The target is acyl carrier protein from Bacillus.

Target sequence: MEDTNKEKIIQIVWCCVEEVNESLENKIDLKKGLKAHLYDWEGYLDSLGLVSLLVSIEQGLEDELGLSVDLVNLDTMSQHNSPFKTIETLVAYIIECQETLKSLT

Starting minibinder: SKLMEEKIKEEKAKALLRKAAIEVHEEYKEMLKKVFSKDPKIQEKQLRILLFIMIMDGWAAYDRYKDELTLEEIVEGFAKGAREHFEKVEKALQ

A model of the two together, with the target as the first chain:
Amino acid sequence: MEDTNKEKIIQIVWCCVEEVNESLENKIDLKKGLKAHLYDWEGYLDSLGLVSLLVSIEQGLEDELGLSVDLVNLDTMSQHNSPFKTIETLVAYIIECQETLKSLT
Amino acid sequence: SKLMEEKIKEEKAKALLRKAAIEVHEEYKEMLKKVFSKDPKIQEKQLRILLFIMIMDGWAAYDRYKDELTLEEIVEGFAKGAREHFEKVEKALQ
């Protein structure tokens, strides 16, 4: 397994979060690194902000990695609490989606 | 068994909150189209993503309040909160 793939995903997510963060009145605390809260009781995004973030990440994953993932689907919603709490949970979820796509091909 | 009964109760609650999310999303869909991208493919994705986020929020509200509130109170509170949020967004567009 290549740790470089995970590092690329982290970089894409991080850049998208930095971009959304520019428009927020209360900034996401990026000093926390992967533990930074995005969308939960302690997070700074509202639902429309989260939509913007996820669309940007999907575009970045396709543009830079050729990875066409749907970050939100019924199987995800039925199995887990929101994977969008922190950068870390979001990255782990994207890797899971990538692995699911590989098993289908 | 009690575990089976809890699962059935949870699935009924999830279905009601999913229905509430769909209803509120549909009520504000035309306003949301004004907020979202003018590219139809991107707009459709944005609408779908928002609906799934709202469904997850409803299920989280059930998990958070199920020991304190009736299911009817949770569903009504969720729908009221979602409508109030979108009303604020709508007023901001004016």

Every structure and binding outcome here is computed, not measured.

What happens when p.Leu50Gln and p.Ile53Glu enter the binder's second helix together? Binder Leu50 rests against target Ser47, Leu48 and Val51, and Ile53 against target Tyr39 and Leu50. Predicted affinity decreases sharply, and the variant cannot be placed reliably. Polar side chains probably suit this oily patch poorly, though neither mutation can be blamed separately. The starting design remains the template, the best so far on which each trial builds.

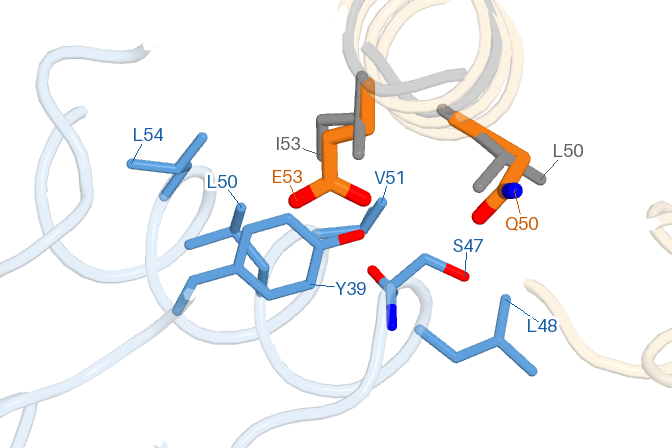
Mutations p.Leu50Gln and p.Ile53Glu are overlaid on the earlier pose, with old side chains gray, new ones orange, and target residues, including Tyr39, Leu48, Leu50 and Val51, blue. Each close-up shows one of several predicted models, with close polar atoms joined by dashes; only those that persist from model to model count as bonds in the text.

How does p.Ile49Met fare, given that Ile49, also in the binder's second helix, touches target Val51 and Val72? The predicted effect is positive, and Met49 joins the template. It keeps both contacts and adds target Leu54, Val55 and Glu58, suggesting that a longer, flexible chain reaches more of the target helix. Elsewhere, binder Ile55 shifts from target Met77 to Leu74, binder Trp59 leaves Met77, and binder His85 gains a hydrogen bond to target Asp46.

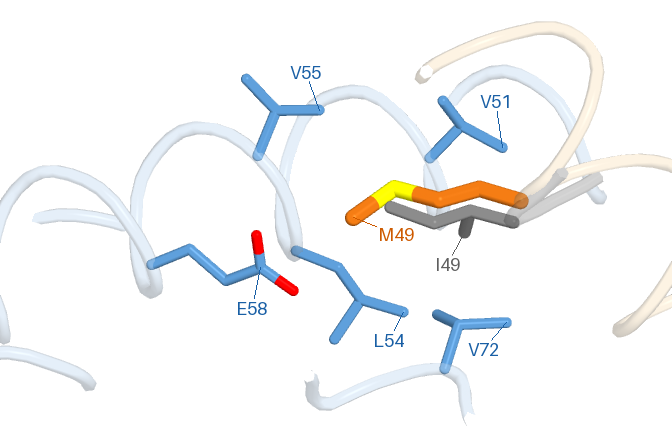
Mutation p.Ile49Met is shown with target Val51, Leu54, Val55, Glu58 and Val72.

Does reversing a charge with p.Glu23Lys matter? Glu23, in the binder's first helix, has no lasting target contact. Predicted affinity is essentially unchanged, and the template stands. Lysine finds no partner either.

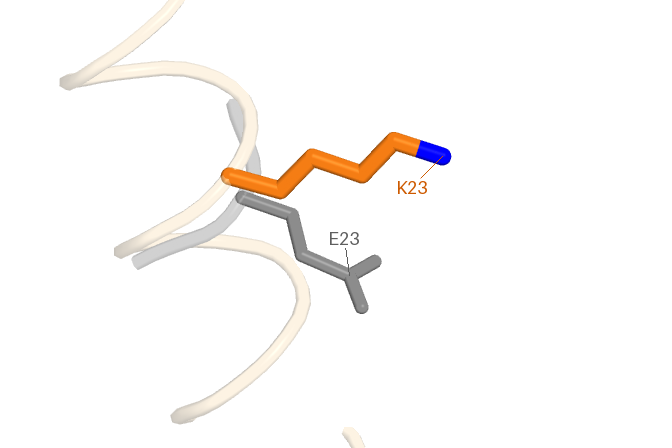
Mutation p.Glu23Lys appears with no target residue nearby.

What about pairing p.Ile8Ala with p.His85Phe? Binder Ile8 lies off the interface in the first helix, while His85, in the third, touches and hydrogen-bonds to target Asp46. Predicted affinity increases, so both mutations are kept. Ala8 stays off the interface, whereas Phe85 gives up the hydrogen bond and lies against target Asp46 and Leu48. The added nonpolar contact is a plausible cause, but the trial does not separate the two mutations.

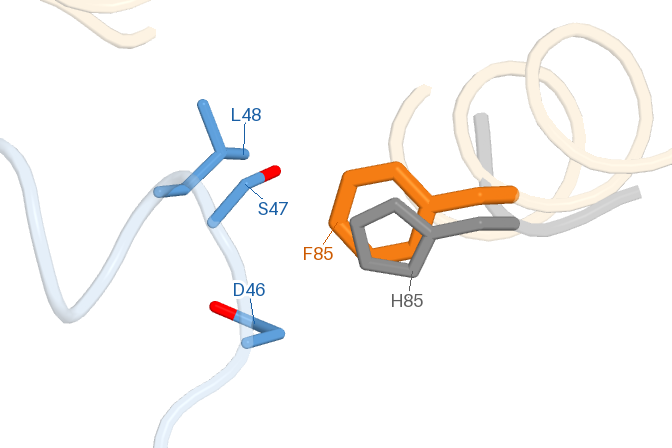
Mutation p.His85Phe sits beside target Asp46, Ser47 and Leu48.

What follows from p.Ile53Gly, which removes the binder side chain touching target Tyr39 and Leu50? The predicted effect is strongly negative, and the template keeps Ile53. No dependable pose emerges. Glycine probably leaves a cavity and may also loosen the helix.

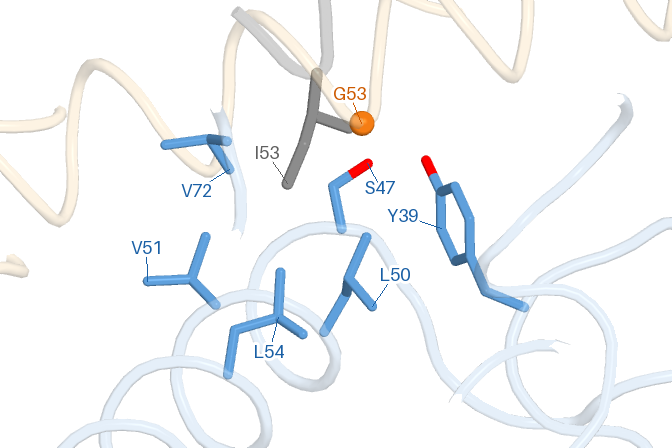
Mutation p.Ile53Gly is shown among target residues including Tyr39, Leu50, Val51 and Leu54.

And if p.Ile53His offers target Tyr39 and Leu50 a ring in place of that isoleucine? There is a large decrease in predicted affinity, and the mutation is dropped. The pose is again uncertain. Together with glycine, and less directly glutamate, histidine suggests that this position needs a nonpolar side chain of fitting shape.

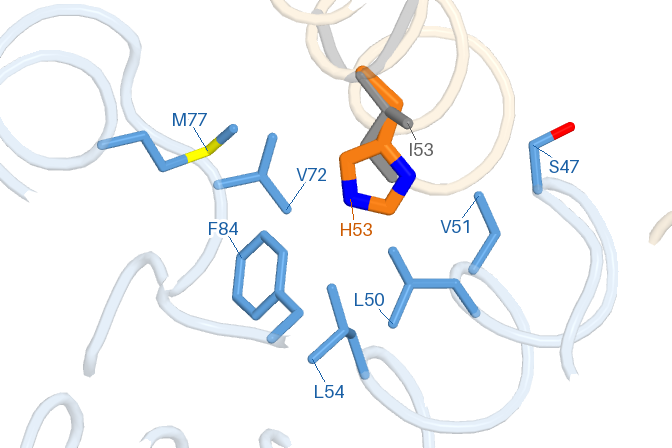
Mutation p.Ile53His is overlaid on the earlier pose near target Leu50, Leu54, Val72, Met77 and Phe84.

How does the second helix take p.Phe52Asn, a small polar replacement for a binder ring that touches target Val72 and Leu74? Predicted affinity increases, and Asn52 enters the template. It retains both contacts and hydrogen-bonds to the backbone of Val72. Binder Lys45, Met56 and Trp59 also gain contacts with target Glu58, Pro83 and Ser78, respectively. Loops often leave backbone groups available, and the amide likely benefits from pairing with one.

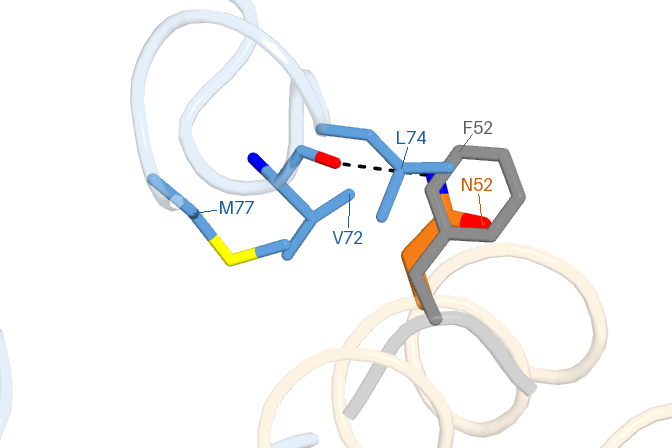
Mutation p.Phe52Asn faces target Val72, Leu74 and Met77.

Would a larger ring, through p.Tyr62Trp, make a difference where the binder's second helix does not steadily touch the target? The predicted effect is neutral, and Tyr62 stays. Tryptophan does not engage the target either, although binder Met56 picks up target Tyr39.

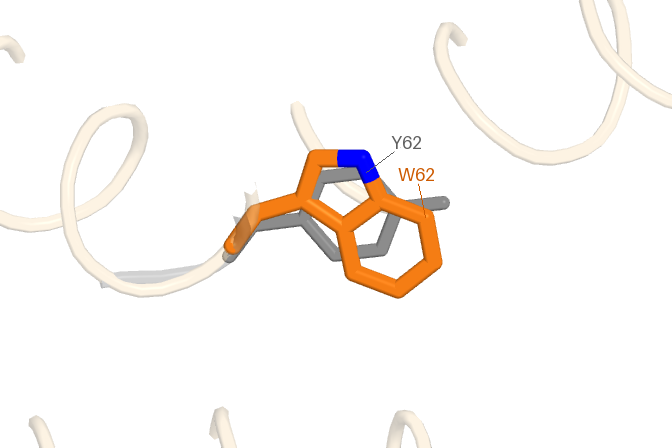
Mutation p.Tyr62Trp has no target residue close enough to draw.

What does p.Arg64Val do? Binder Arg64, in the second helix, touches target Trp41 in the starting design but has no stable contact in the template. Predicted affinity hardly moves, so arginine remains. Valine also lacks a partner, and there is apparently little here to lose.

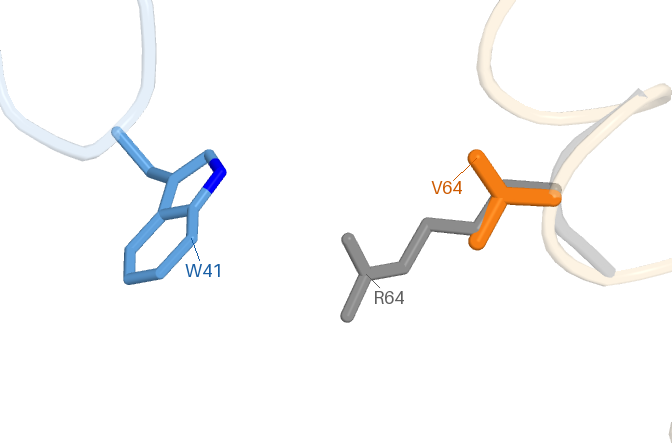
Mutation p.Arg64Val is drawn with target Trp41.

How does leucine compare in p.Met49Leu, where binder Met49 spans target Val51, Leu54, Val55, Glu58 and Val72? The predicted effect is negative, and methionine is retained. Leucine reaches only Val51 and Val72, and binder Lys45 loses its packing against Glu58. Leucine is hydrophobic too, so shape is the likelier explanation.

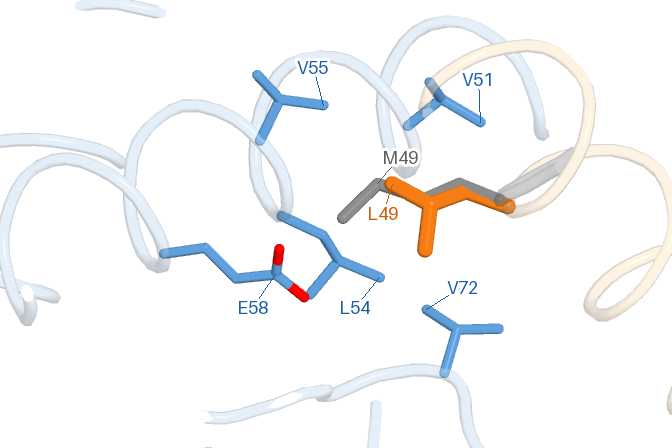
Mutation p.Met49Leu appears with target Val51, Leu54, Val55, Glu58 and Val72.

What if p.Arg64Tyr puts an aromatic ring in place of the binder's unengaged Arg64? Predicted affinity stays about level, and the template is unchanged. Tyrosine forms no lasting contact, which, with the valine result, suggests a peripheral position.

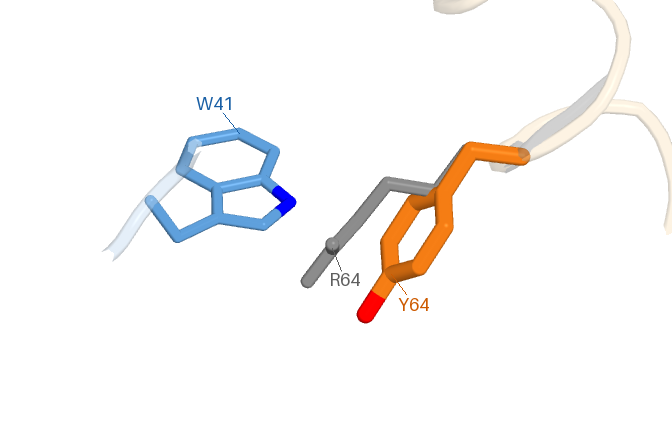
Mutation p.Arg64Tyr is shown with target Trp41.

Binder Asp57, in the second helix, touches and hydrogen-bonds to target Tyr39, so what comes of p.Asp57Trp? Predicted affinity decreases greatly, and Asp57 stays. Tryptophan still hydrogen-bonds to Tyr39 but no longer nestles against it. Binder Ile53 gains target Val72, while binder Lys45 and Met56 lose packing with target Glu58 and Pro83. The bulky ring probably disturbs the surrounding fit, and losing the charge may also matter.

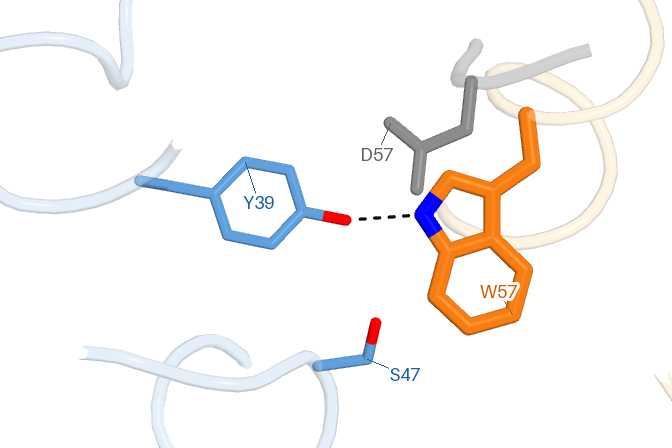
Mutation p.Asp57Trp lies near target Tyr39 and Ser47.

What happens when p.Met49Ile restores the original binder residue, replacing the methionine that touches target Val51, Leu54, Val55, Glu58 and Val72? The predicted effect is negligible, and Met49 remains. Isoleucine now contacts Leu54 as well as Val51 and Val72, while binder Ile53 gains target Val51 and binder Met56 gains target Tyr39. Methionine's earlier advantage thus seems to depend on the rest of the binder. Reaching Leu54, which leucine and the starting isoleucine both miss, may be what counts.

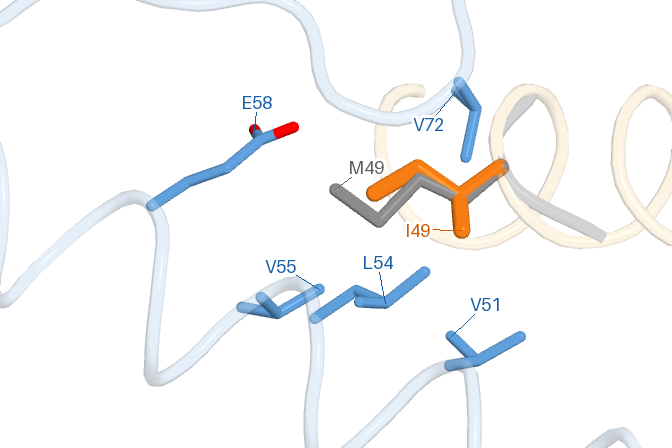
Mutation p.Met49Ile is surrounded by target Val51, Leu54, Val55, Glu58 and Val72.

Does p.Leu71Val, which shortens a side chain off the interface in the binder's third helix, have an effect? Predicted affinity is much the same, and Leu71 is kept. Valine likewise stays clear of the target.

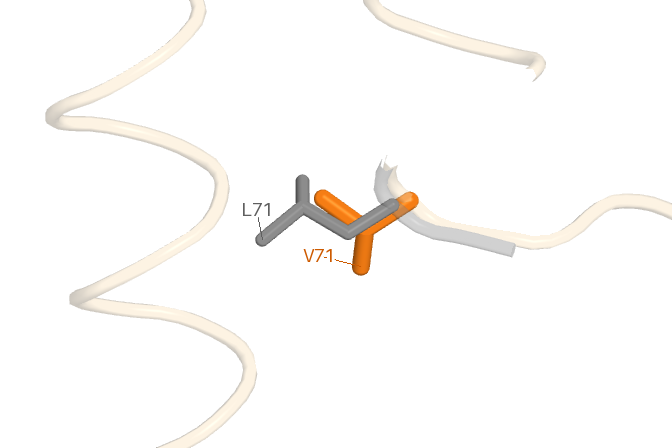
Mutation p.Leu71Val is drawn without target residues, as none is close.

How about p.Lys9Arg, which preserves the charge of a first-helix binder residue with no target partner? No appreciable change is predicted, and the template holds. Arginine is equally uninvolved in the interface.

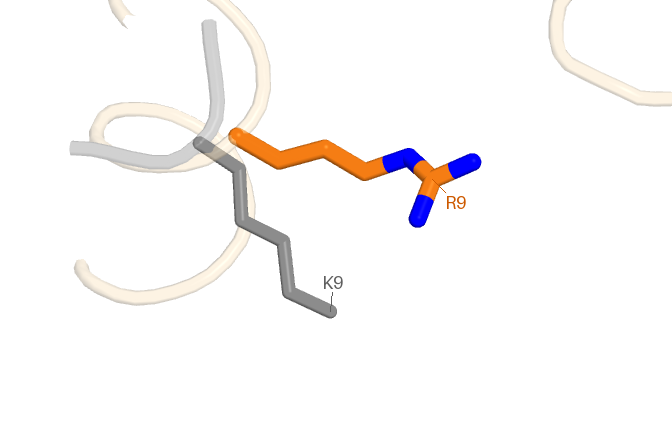
Mutation p.Lys9Arg has no target neighbor in view.

What does p.Val35Lys bring to the binder's first helix, where Val35 only grazes target Leu48? The predicted effect is neutral, so valine stays. Lysine does settle against Leu48, and binder Met56 gains target Tyr39, but these added contacts yield no clear benefit.

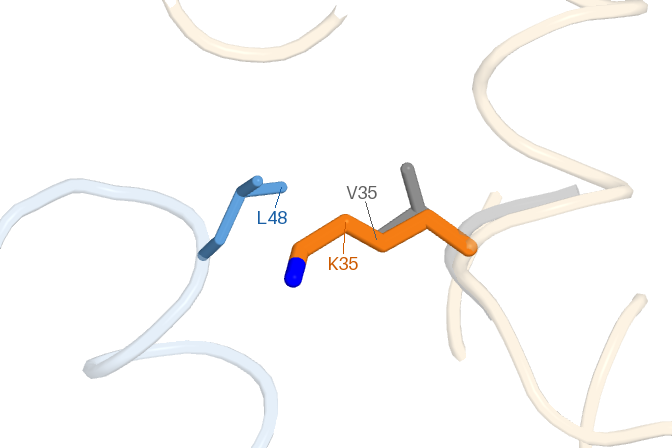
Mutation p.Val35Lys sits next to target Leu48.

What results from combining p.Asn52Phe and p.Trp59Asn in the second helix? Binder Asn52 touches target Val72 and Leu74 and hydrogen-bonds to the Val72 backbone, while binder Trp59 covers target Leu74 and Ser78. Predicted affinity decreases, and neither mutation is adopted. Phe52 touches Val72, Leu74 and Met77 on the target but lacks the hydrogen bond, and Asn59 holds no contact. Binder Arg48 now bonds to the Val72 backbone and binder Met56 gains target Tyr39, while binder Lys45 loses packing with target Glu58. The earlier trial at position 52 suggests that restoring phenylalanine contributes, but the cost of removing Trp59 is not isolated.

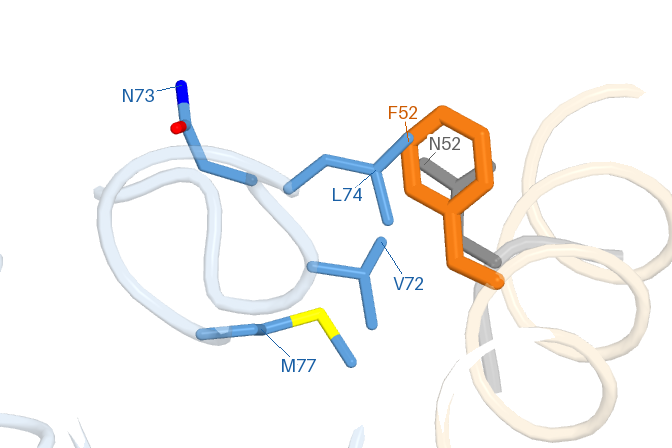
Mutation p.Asn52Phe is shown with target Val72, Asn73, Leu74 and Met77.

Does the charge reversal p.Lys7Glu register, given that Lys7 in the binder's first helix has no regular target contact? Predicted affinity remains about the same, and Lys7 stays. Glutamate makes no contact either, presumably being too distant to matter.

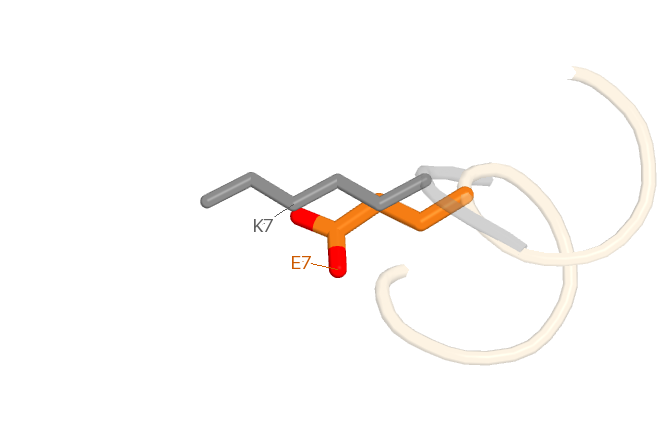
Mutation p.Lys7Glu appears with no target residue in range.

The best design overall carries p.Ile8Ala, p.Ile49Met, p.Phe52Asn and p.His85Phe. Its predicted affinity is far higher than that of the start, and its interface is modelled with confidence.

Final minibinder: SKLMEEKAKEEKAKALLRKAAIEVHEEYKEMLKKVFSKDPKIQEKQLRMLLNIMIMDGWAAYDRYKDELTLEEIVEGFAKGAREFFEKVEKALQ

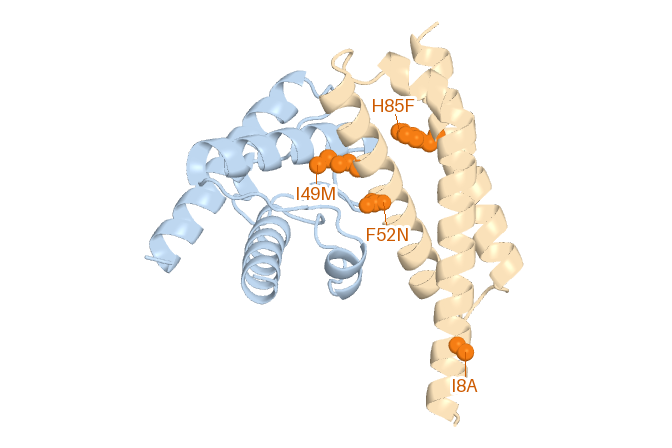
The whole final complex shows the target in pale blue, the binder in pale orange, and side chains that differ from the start as orange spheres.

For this target, the predictions favor a binder helix that lays nonpolar side chains against the target's helical patch from Leu48 to Val55. Binder position 53 is the clearest case, preferring isoleucine to every replacement tried. Position 49 favors a hydrophobic chain that reaches target Leu54, either methionine or, in the later template, isoleucine. Binder Leu50 and Phe85 both cover target Leu48, though each is tested only alongside another mutation.

Against the target's loops, the predictions favor compact hydrogen-bonding residues: binder Asn52 for the backbone of target Val72, and binder Asp57 for target Tyr39. The modelled interface also has binder Met56 and Trp59 around target Met77 and Ser78, and salt bridges from binder Lys45 and Arg48 to target Glu58 and Asp70, although none of these is tested alone. The changes to avoid are glycine or polar residues at binder position 53, leucine at 49, a return to phenylalanine at 52, and tryptophan at 57. Single mutations away from the interface offer little predicted gain.